Substitutions in a nanobody against a Bacteroidota acyltransferase

An isoleucine on a surface loop of the target, an acyltransferase from Bacteroidota, offered the starting nanobody a hydrophobic side chain to pack around, with a histidine and a proline nearby. Every structure and outcome here came from comparing computer predictions, and none was measured.

Target sequence: MEACTKIITTLSWIRGTDKGHVHIGEDTWIGPFTVIDGEYDHITLGRGVNVSSGAQILTHDTVKRCITGREYAHIDHKPTTIGDHVFIGTNAVILKGCHIGDRSVVAAGAVVLEDTIVPSDSLVYGVPAKIKPLQKPHANPLQ

Starting nanobody: DVQLVESGGGLVQPGGSLRLSCAASESIFSRNIMAWYRQGPGEQRELVAVITFEGRANYADSVKGRFTISRDNAKNMVYLLMSNLRPEDTAVYYCNRSTNGPWGQGTQVTVSS

In silico complex, binder last:
């Protein structure tokens, strides 16, 4: 069956497409109540990615601008990259500058801190997120 | 049919330095994040350093400021420069694109006090 190249629900908030910052591969599914925030820098989602409901993928913050009372006036931003066939669990948060390697799973509710680089085939879990080997699924899991 | 060859390990005194090398097949290396892992006696394998194809690196807290990962994409090589070595850095060191393997033979680093 010829599948959709990607599915983005109407309840997703995707920023930065007008700036050319958002790159979404084929066969990717983006669920409702998600944030894909490329307003200030590039977001790449590979092919076959699942972004579960409530997940947030970010490329900026205003922490320094806030805590210095605007003495630091800049918005800090870094690109965030999601590889191919990555599963991003419900309500996961991926902060700016992260790179999630192919075939990895970001567990539900995980908070992946700024500049985290995750090798392929990893399970990423917890707050702050940790990285461990992803156990392989059973052979032929889609019988 | 997958080739990962780690080398450069050895016996070194505390405070010393070593440079590890990893030769990987093009299929493992190309466009992939590459990483160094280590496994000490009776311990689980742990991620030490990671580098994207574009050259961005990150490190485990235990090695920050002492270890440097680098890559030569033309030669399909990854390196780990280890400085100010400590006895707790004693381990077999492995490189891989994947947290899951398959693993090479590794290279033994021994830091004797």
């Amino acid at each position: 069956m010829e599948a959709c190249t990607k599915i983005i629900t109407t309840l997703s908030w995707i920023r930065g497409t007008d700036k050319g910052h958002v790159h979404i591969g084929e066969d990717t599914w983006i669920g409702p109540f998600t944030v894909i925030d490329g307003e200030y820098d590039h977001i790449t989602l590979g092919r076959g990615v699942n972004v579960s409901s409530g997940a947030q993928i970010l490329t900026h913050d205003t922490v320094k601008r806030c805590i210095t009372g605007r003495e630091y006036a800049h918005i800090d931003h870094k690109p965030t990259t999601i590889g191919d066939h990555v599963f991003i669990g419900t309500n996961a948060v991926i902060l700016k500058g992260c790179h999630i390697g192919d075939r990895s799973v970001v567990a539900a509710g995980a908070v992946v801190l700024e500049d985290t680089i995750v090798p392929s085939d990893s399970l990423v879990y917890g707050v702050p997120a940790k990285i461990k080997p992803l156990q392989k699924p059973h052979a032929n899991p889609l019988q | 049919d997958v080739q990962l060859v780690e080398s450069g390990g050895g016996l070194v005194q505390p405070g010393g330095s070593l440079r590890l090398s990893c030769a990987a097949s093009e299929s493992i290396f190309s466009r992939n994040i590459m990483a160094w892992y280590r496994q000490g006696p009776g311990e689980q394998r742990e991620l030490v350093a990671v580098i994207t194809f574009e050259g961005r690196a990150n490190y485990a807290d235990s090695v920050k400021g002492r270890f440097t990962i680098s890559r030569d994409n033309a030669k399909n090589m990854v390196y780990l420069l280890m400085s100010n070595l400590r006895p707790e850095d004693t381990a077999v060191y492995y490189c891989n694109r994947s947290t899951n393997g398959p693993w090479g033979q590794g290279t033994q680093v021994t830091v004797s006090s």

Residues were numbered sequentially along each chain, without an antibody scheme. That isoleucine, target Ile117, lay against binder Ile33 in CDR1 and Val50 and Thr52 in CDR2. The binder's CDR3 ran along target Ser120 to Ser122, forming backbone hydrogen bonds with Ser120. Each trial began from the best design so far, called the incumbent.

Trial 1 put alanine in place of binder Val50 and lysine in place of Arg97 in CDR3. The valine had rested on target Ile117, while the arginine had bonded backbone to backbone with target Ser120, near the like charge of Arg103. The variant was expected to be a far stronger binder and became the incumbent. Ala50 still touched Ile117, and Lys97 kept the backbone bond. Binder Ile33 now also reached target Pro119, and binder Asn58 packed against Ile117. The smaller alanine may have let its neighbours settle closer, though this trial could not divide the credit between the substitutions.

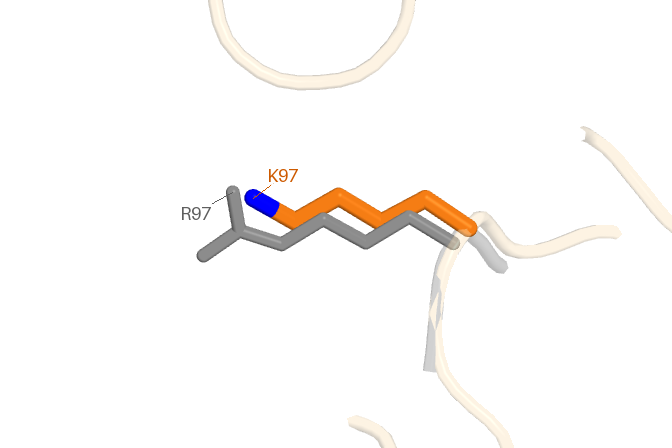
Lysine in place of binder Arg97, with the old side chain gray and the new one orange; target residues, blue when shown, were too distant to draw. The close-ups each come from a single predicted structure, whose polar contacts are dashed; the text goes by what most predictions agree on, which may be fewer bonds.

Trial 2 placed histidine at binder position 56 in CDR2, in place of an arginine that had formed a salt bridge with target Asp115 and a hydrogen bond to the backbone of Gly97. A stronger binder was expected, and His56 was carried forward with Ala50 and Lys97. The histidine gave up those polar contacts and lay against target His99, while binder Ile33 lost touch with Pro119. Ring-against-ring packing was perhaps worth more here than a salt bridge competing with water.

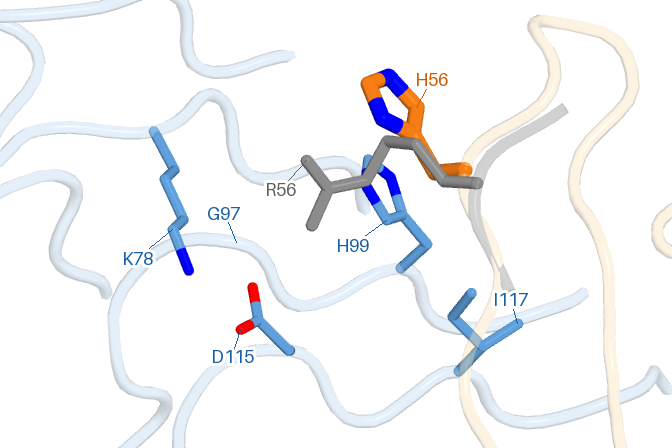
Histidine in place of binder Arg56, with target Gly97, His99 and Asp115.

Trial 3 restored valine in place of binder Ala50, which had contacted target Ile117. This design was expected to be a much weaker binder than the incumbent and was dropped. Valine also met Ile117, but the binder's framework residue Tyr37 lost its contact with target Pro119. The extra methyl groups probably held the surfaces apart, which suggested that alanine had contributed to the gain in trial 1.

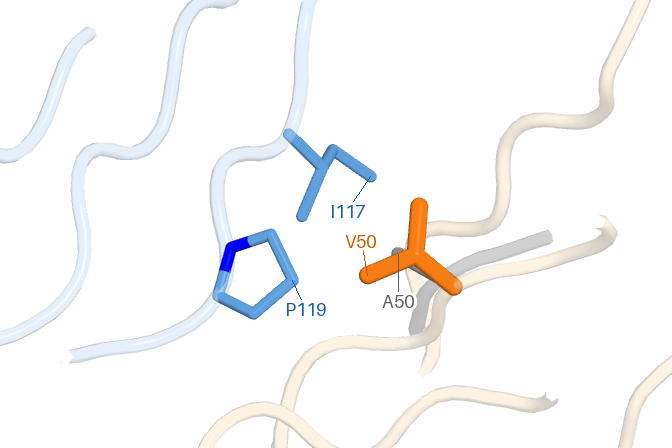
Valine in place of binder Ala50, with target Ile117 and Pro119.

Trial 4 tested methionine in place of binder Ile33, which had packed against target His99 and Ile117. The expectation was a far weaker binder, so isoleucine stayed. Methionine retained those partners and also reached target Gly101 and Pro119, so the contacts did not explain the loss. A flexible chain may have fitted less well than a compact, branched one.

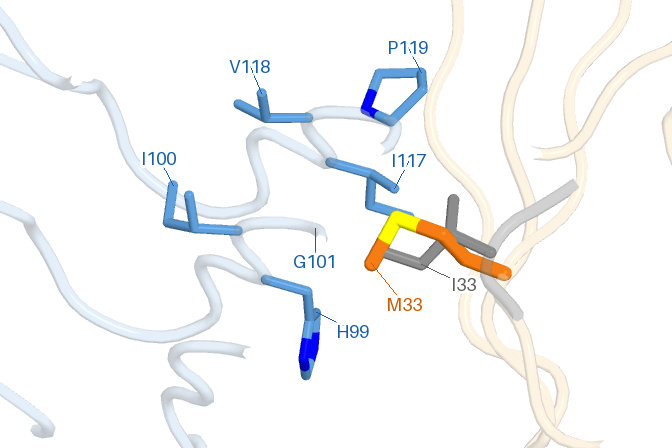
Methionine in place of binder Ile33, with target His99, Gly101, Ile117 and Pro119.

In trial 5, leucine went in place of binder Ile33, again the residue lying on target His99 and Ile117. The result was expected to be a much weaker binder and was set aside. It could not be placed reliably on the target, leaving no contacts to interpret. Leucine and isoleucine differ only in where they branch, so shape seemed to matter here beyond hydrophobicity.

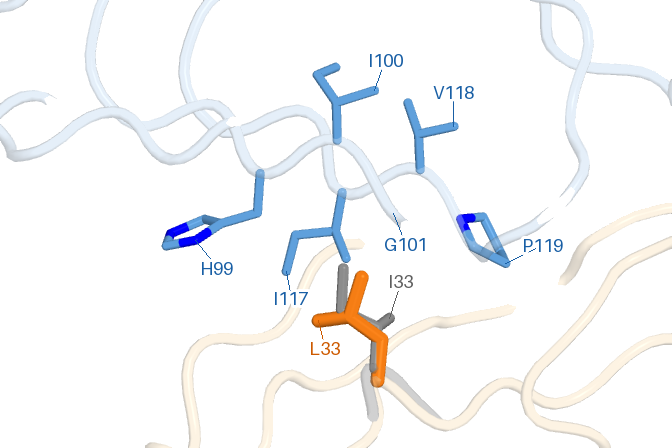
Leucine in place of binder Ile33, with target His99, Ile117 and Pro119.

Trial 6 introduced arginine in place of binder Ala35, a CDR1 residue that had only grazed target Pro119. With arginine, the nanobody was expected to be a far weaker binder, and the incumbent stood. The prediction settled on no trustworthy arrangement of the complex. There was plausibly no room for a long, charged side chain beside the nonpolar proline.

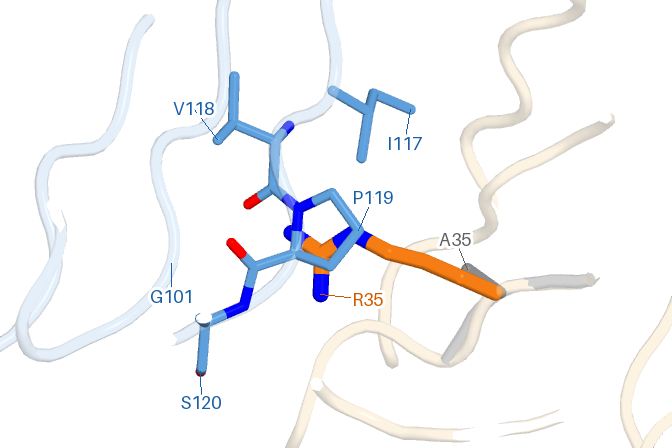
Arginine in place of binder Ala35, overlaid on the incumbent's pose, with target Ile117, Pro119 and Ser120.

Trial 7 combined valine in place of binder Ala50 with tyrosine in place of His56. The old residues had touched target Ile117 and His99, respectively. Together the substitutions were expected to give a much weaker binder, and neither was kept. Each new residue met the same partner, but binder Tyr37 came away from target Pro119, and binder Asn100 stopped packing against Asp121. Valine alone had already brought a large predicted loss, so the effect of tyrosine remained unknown.

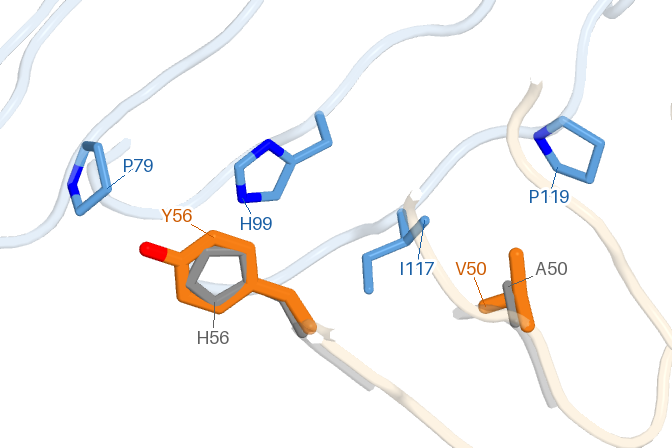
Tyrosine in place of binder His56 and valine in place of Ala50, with target His99, Ile117 and Pro119.

Trial 8 used serine in place of binder Asn58 in CDR2. The asparagine had hydrogen-bonded to the backbone of target Asp115 and leaned on Ile117. The variant was expected to be a weaker binder, so asparagine remained. Serine still packed against Ile117 but bonded to that residue's backbone instead, and binder Leu47 gained a contact with target Ile131. The shorter side chain apparently could not reach Asp115, and the new contacts seemed not to compensate.

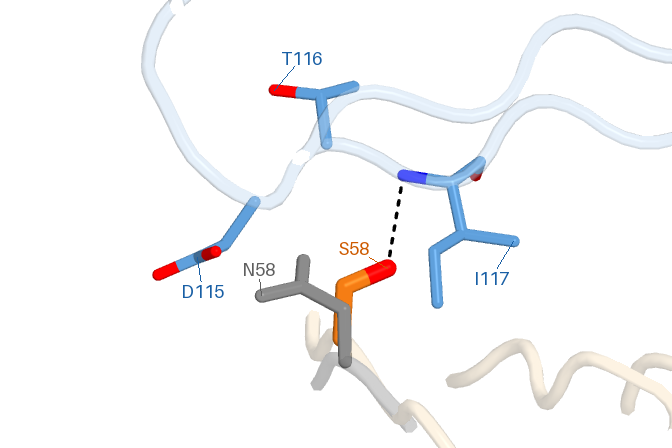
Serine in place of binder Asn58, with target Asp115, Thr116 and Ile117.

Trial 9 put glutamate in place of binder Ile33 and glycine in place of Asn58. Both old residues had touched target Ile117, with the isoleucine also on His99 and the asparagine bonded to the Asp115 backbone. A far weaker binder was expected, and the pair was discarded. Glu33 hydrogen-bonded to target His99 and Ser120 and packed against His99 and Pro119, but left Ile117. Gly58 scarcely reached the target, and binder His56 parted from His99. The new hydrogen bonds probably could not repay the lost packing and the cost of burying a charge, although neither substitution was tested alone.

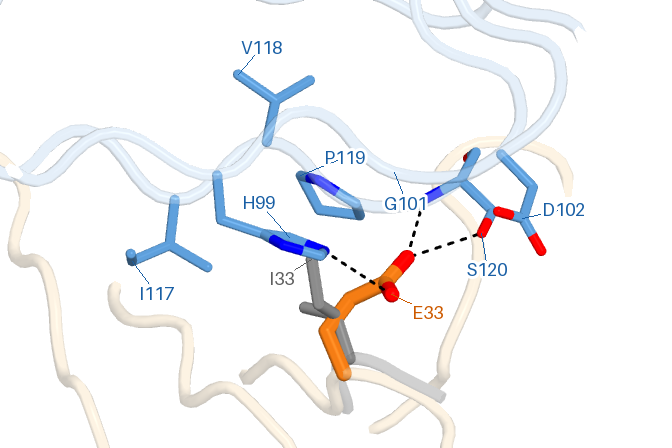
Glutamate in place of binder Ile33, with target His99, Ile117, Pro119 and Ser120.

Trial 10 paired leucine in place of binder Ala50 with histidine in place of Asn58. Both positions had contacted target Ile117, and the asparagine had also held the Asp115 backbone. This combination was expected to be a much weaker binder and went no further. No dependable model of the complex emerged. Crowding around Ile117 would fit the behaviour of valine at position 50, but either substitution could have been responsible.

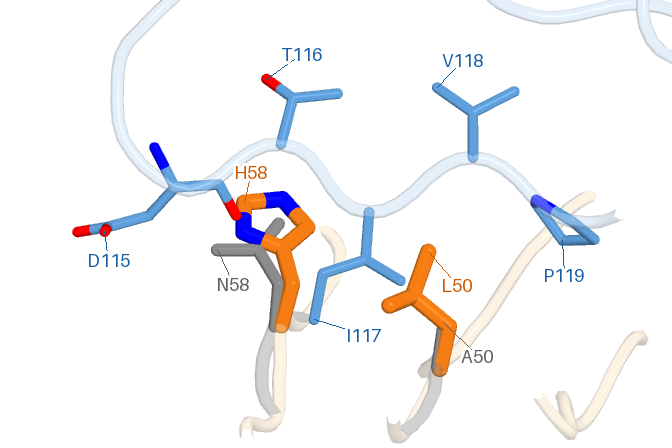
Histidine in place of binder Asn58 and leucine in place of Ala50, overlaid on the incumbent's pose, with target Asp115, Ile117 and Pro119.

In trial 11, asparagine stood in place of binder Ala57, a CDR2 residue in only marginal contact with target Ile117. The variant was expected to be neither a clearly stronger nor a clearly weaker binder, and alanine was retained. Asparagine likewise just brushed Ile117, suggesting that this side chain lay mostly outside the interface.

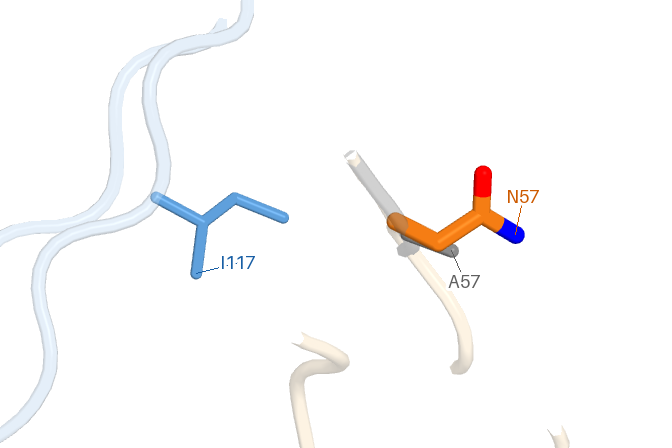
Asparagine in place of binder Ala57, with target Ile117.

Trial 12 tried serine in place of binder Asn100 in CDR3, which had packed against target Asp121 and hydrogen-bonded to the backbone of Leu134. Expected binding was about the same, and the incumbent stayed. Serine bonded to the backbones of both residues, while target Pro119 gained a contact with binder Ile33 and lost the one with Tyr37. These small exchanges appeared to balance.

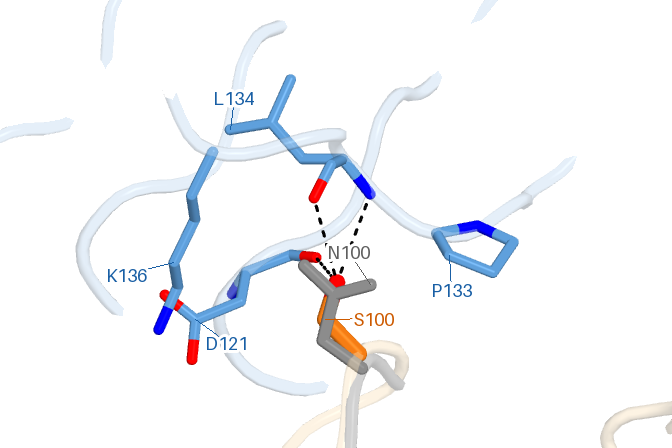
Serine in place of binder Asn100, with target Asp121, Pro133, Leu134 and Lys136.

Trial 13 returned valine in place of binder Ala50 and arginine in place of Lys97. The alanine had sat on target Ile117, and the lysine had shared a backbone bond with target Ser120 while itself lying near Arg103. The double reversion was expected to be a far weaker binder and was not adopted. The restored residues made the same contacts, but the nanobody shifted on the target and its Tyr37 again left Pro119. Valine could have accounted for the loss, so no separate benefit of lysine was established.

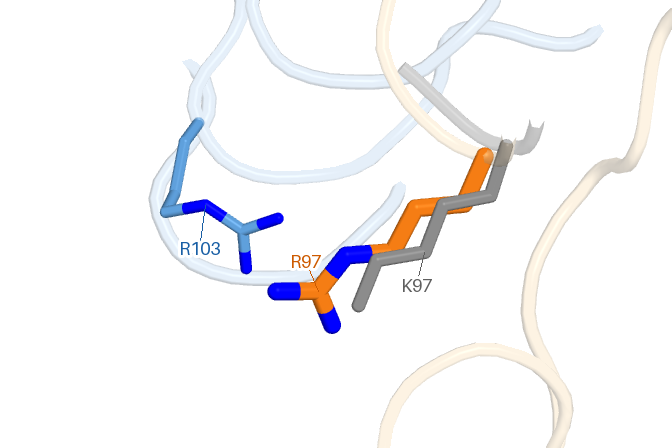
Arginine in place of binder Lys97, with target Arg103.

Trial 14 set methionine in place of binder Ala35, which had skimmed target Pro119, and proline in place of Ala50, which had packed against target Ile117. The prediction pointed to a much weaker binder, and both alanines were kept. The variant's position on the target was too uncertain to show contacts. Methionine may have crowded the interface, or proline may have distorted the binder's backbone.

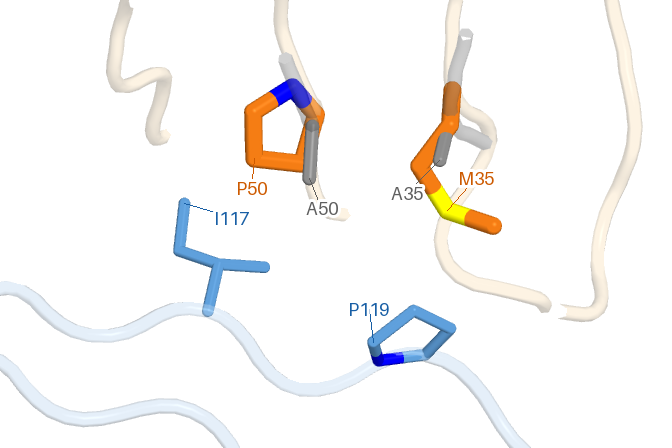
Proline in place of binder Ala50 and methionine in place of Ala35, overlaid on the incumbent's pose, with target Ile117 and Pro119.

Trial 15 put isoleucine in place of binder Asn100, the residue resting on target Asp121 and bonded to the Leu134 backbone. It was expected to be about as strong a binder as the incumbent, which remained unchanged. Isoleucine lost the hydrogen bond but packed against target Asp121, Pro133 and Lys136. Taken with serine, this suggested that the position could use either polar or nonpolar contacts.

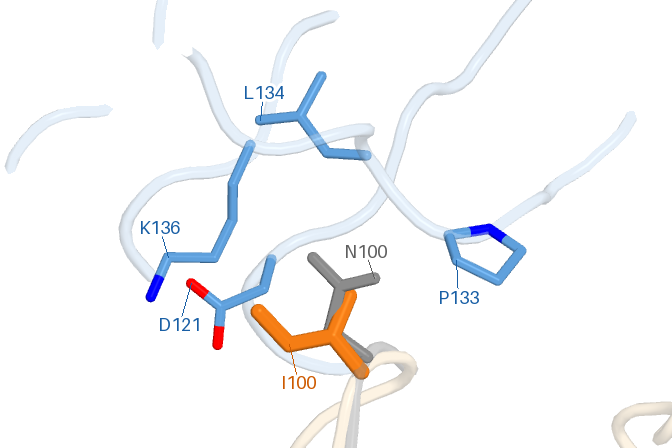
Isoleucine in place of binder Asn100, with target Asp121, Pro133, Leu134 and Lys136.

The best design overall was the incumbent from trial 2, carrying Ala50, His56 and Lys97. Its interface was predicted with confidence, and it was expected to be a far stronger binder than the starting nanobody.

Final nanobody: DVQLVESGGGLVQPGGSLRLSCAASESIFSRNIMAWYRQGPGEQRELVAAITFEGHANYADSVKGRFTISRDNAKNMVYLLMSNLRPEDTAVYYCNKSTNGPWGQGTQVTVSS

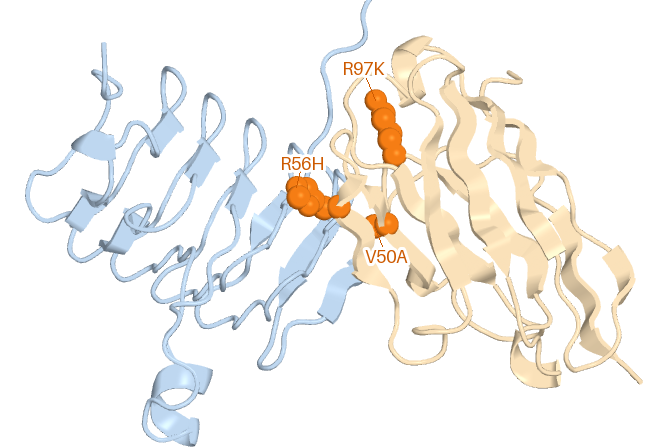
The whole final complex, with the target pale blue, the binder pale orange and the side chains that differ from the start as orange spheres.

The predictions favored a close fit around target His99, Ile117 and Pro119. On the binder, that meant isoleucine at position 33, small alanines at 35 and 50, histidine rather than arginine at 56, and asparagine at 58 to reach the target's Asp115 backbone. Binder Tyr37, Leu47 and Thr52 completed this packing but were never varied. Binder residues 97 to 99 supplied hydrogen bonds to target Ser120, Asp121 and Ser122, while positions 57 and 100 tolerated the substitutions tried. The changes to avoid, as modelled, were added bulk at 35 or 50, a shorter side chain at 58, and even similar hydrophobic replacements for Ile33.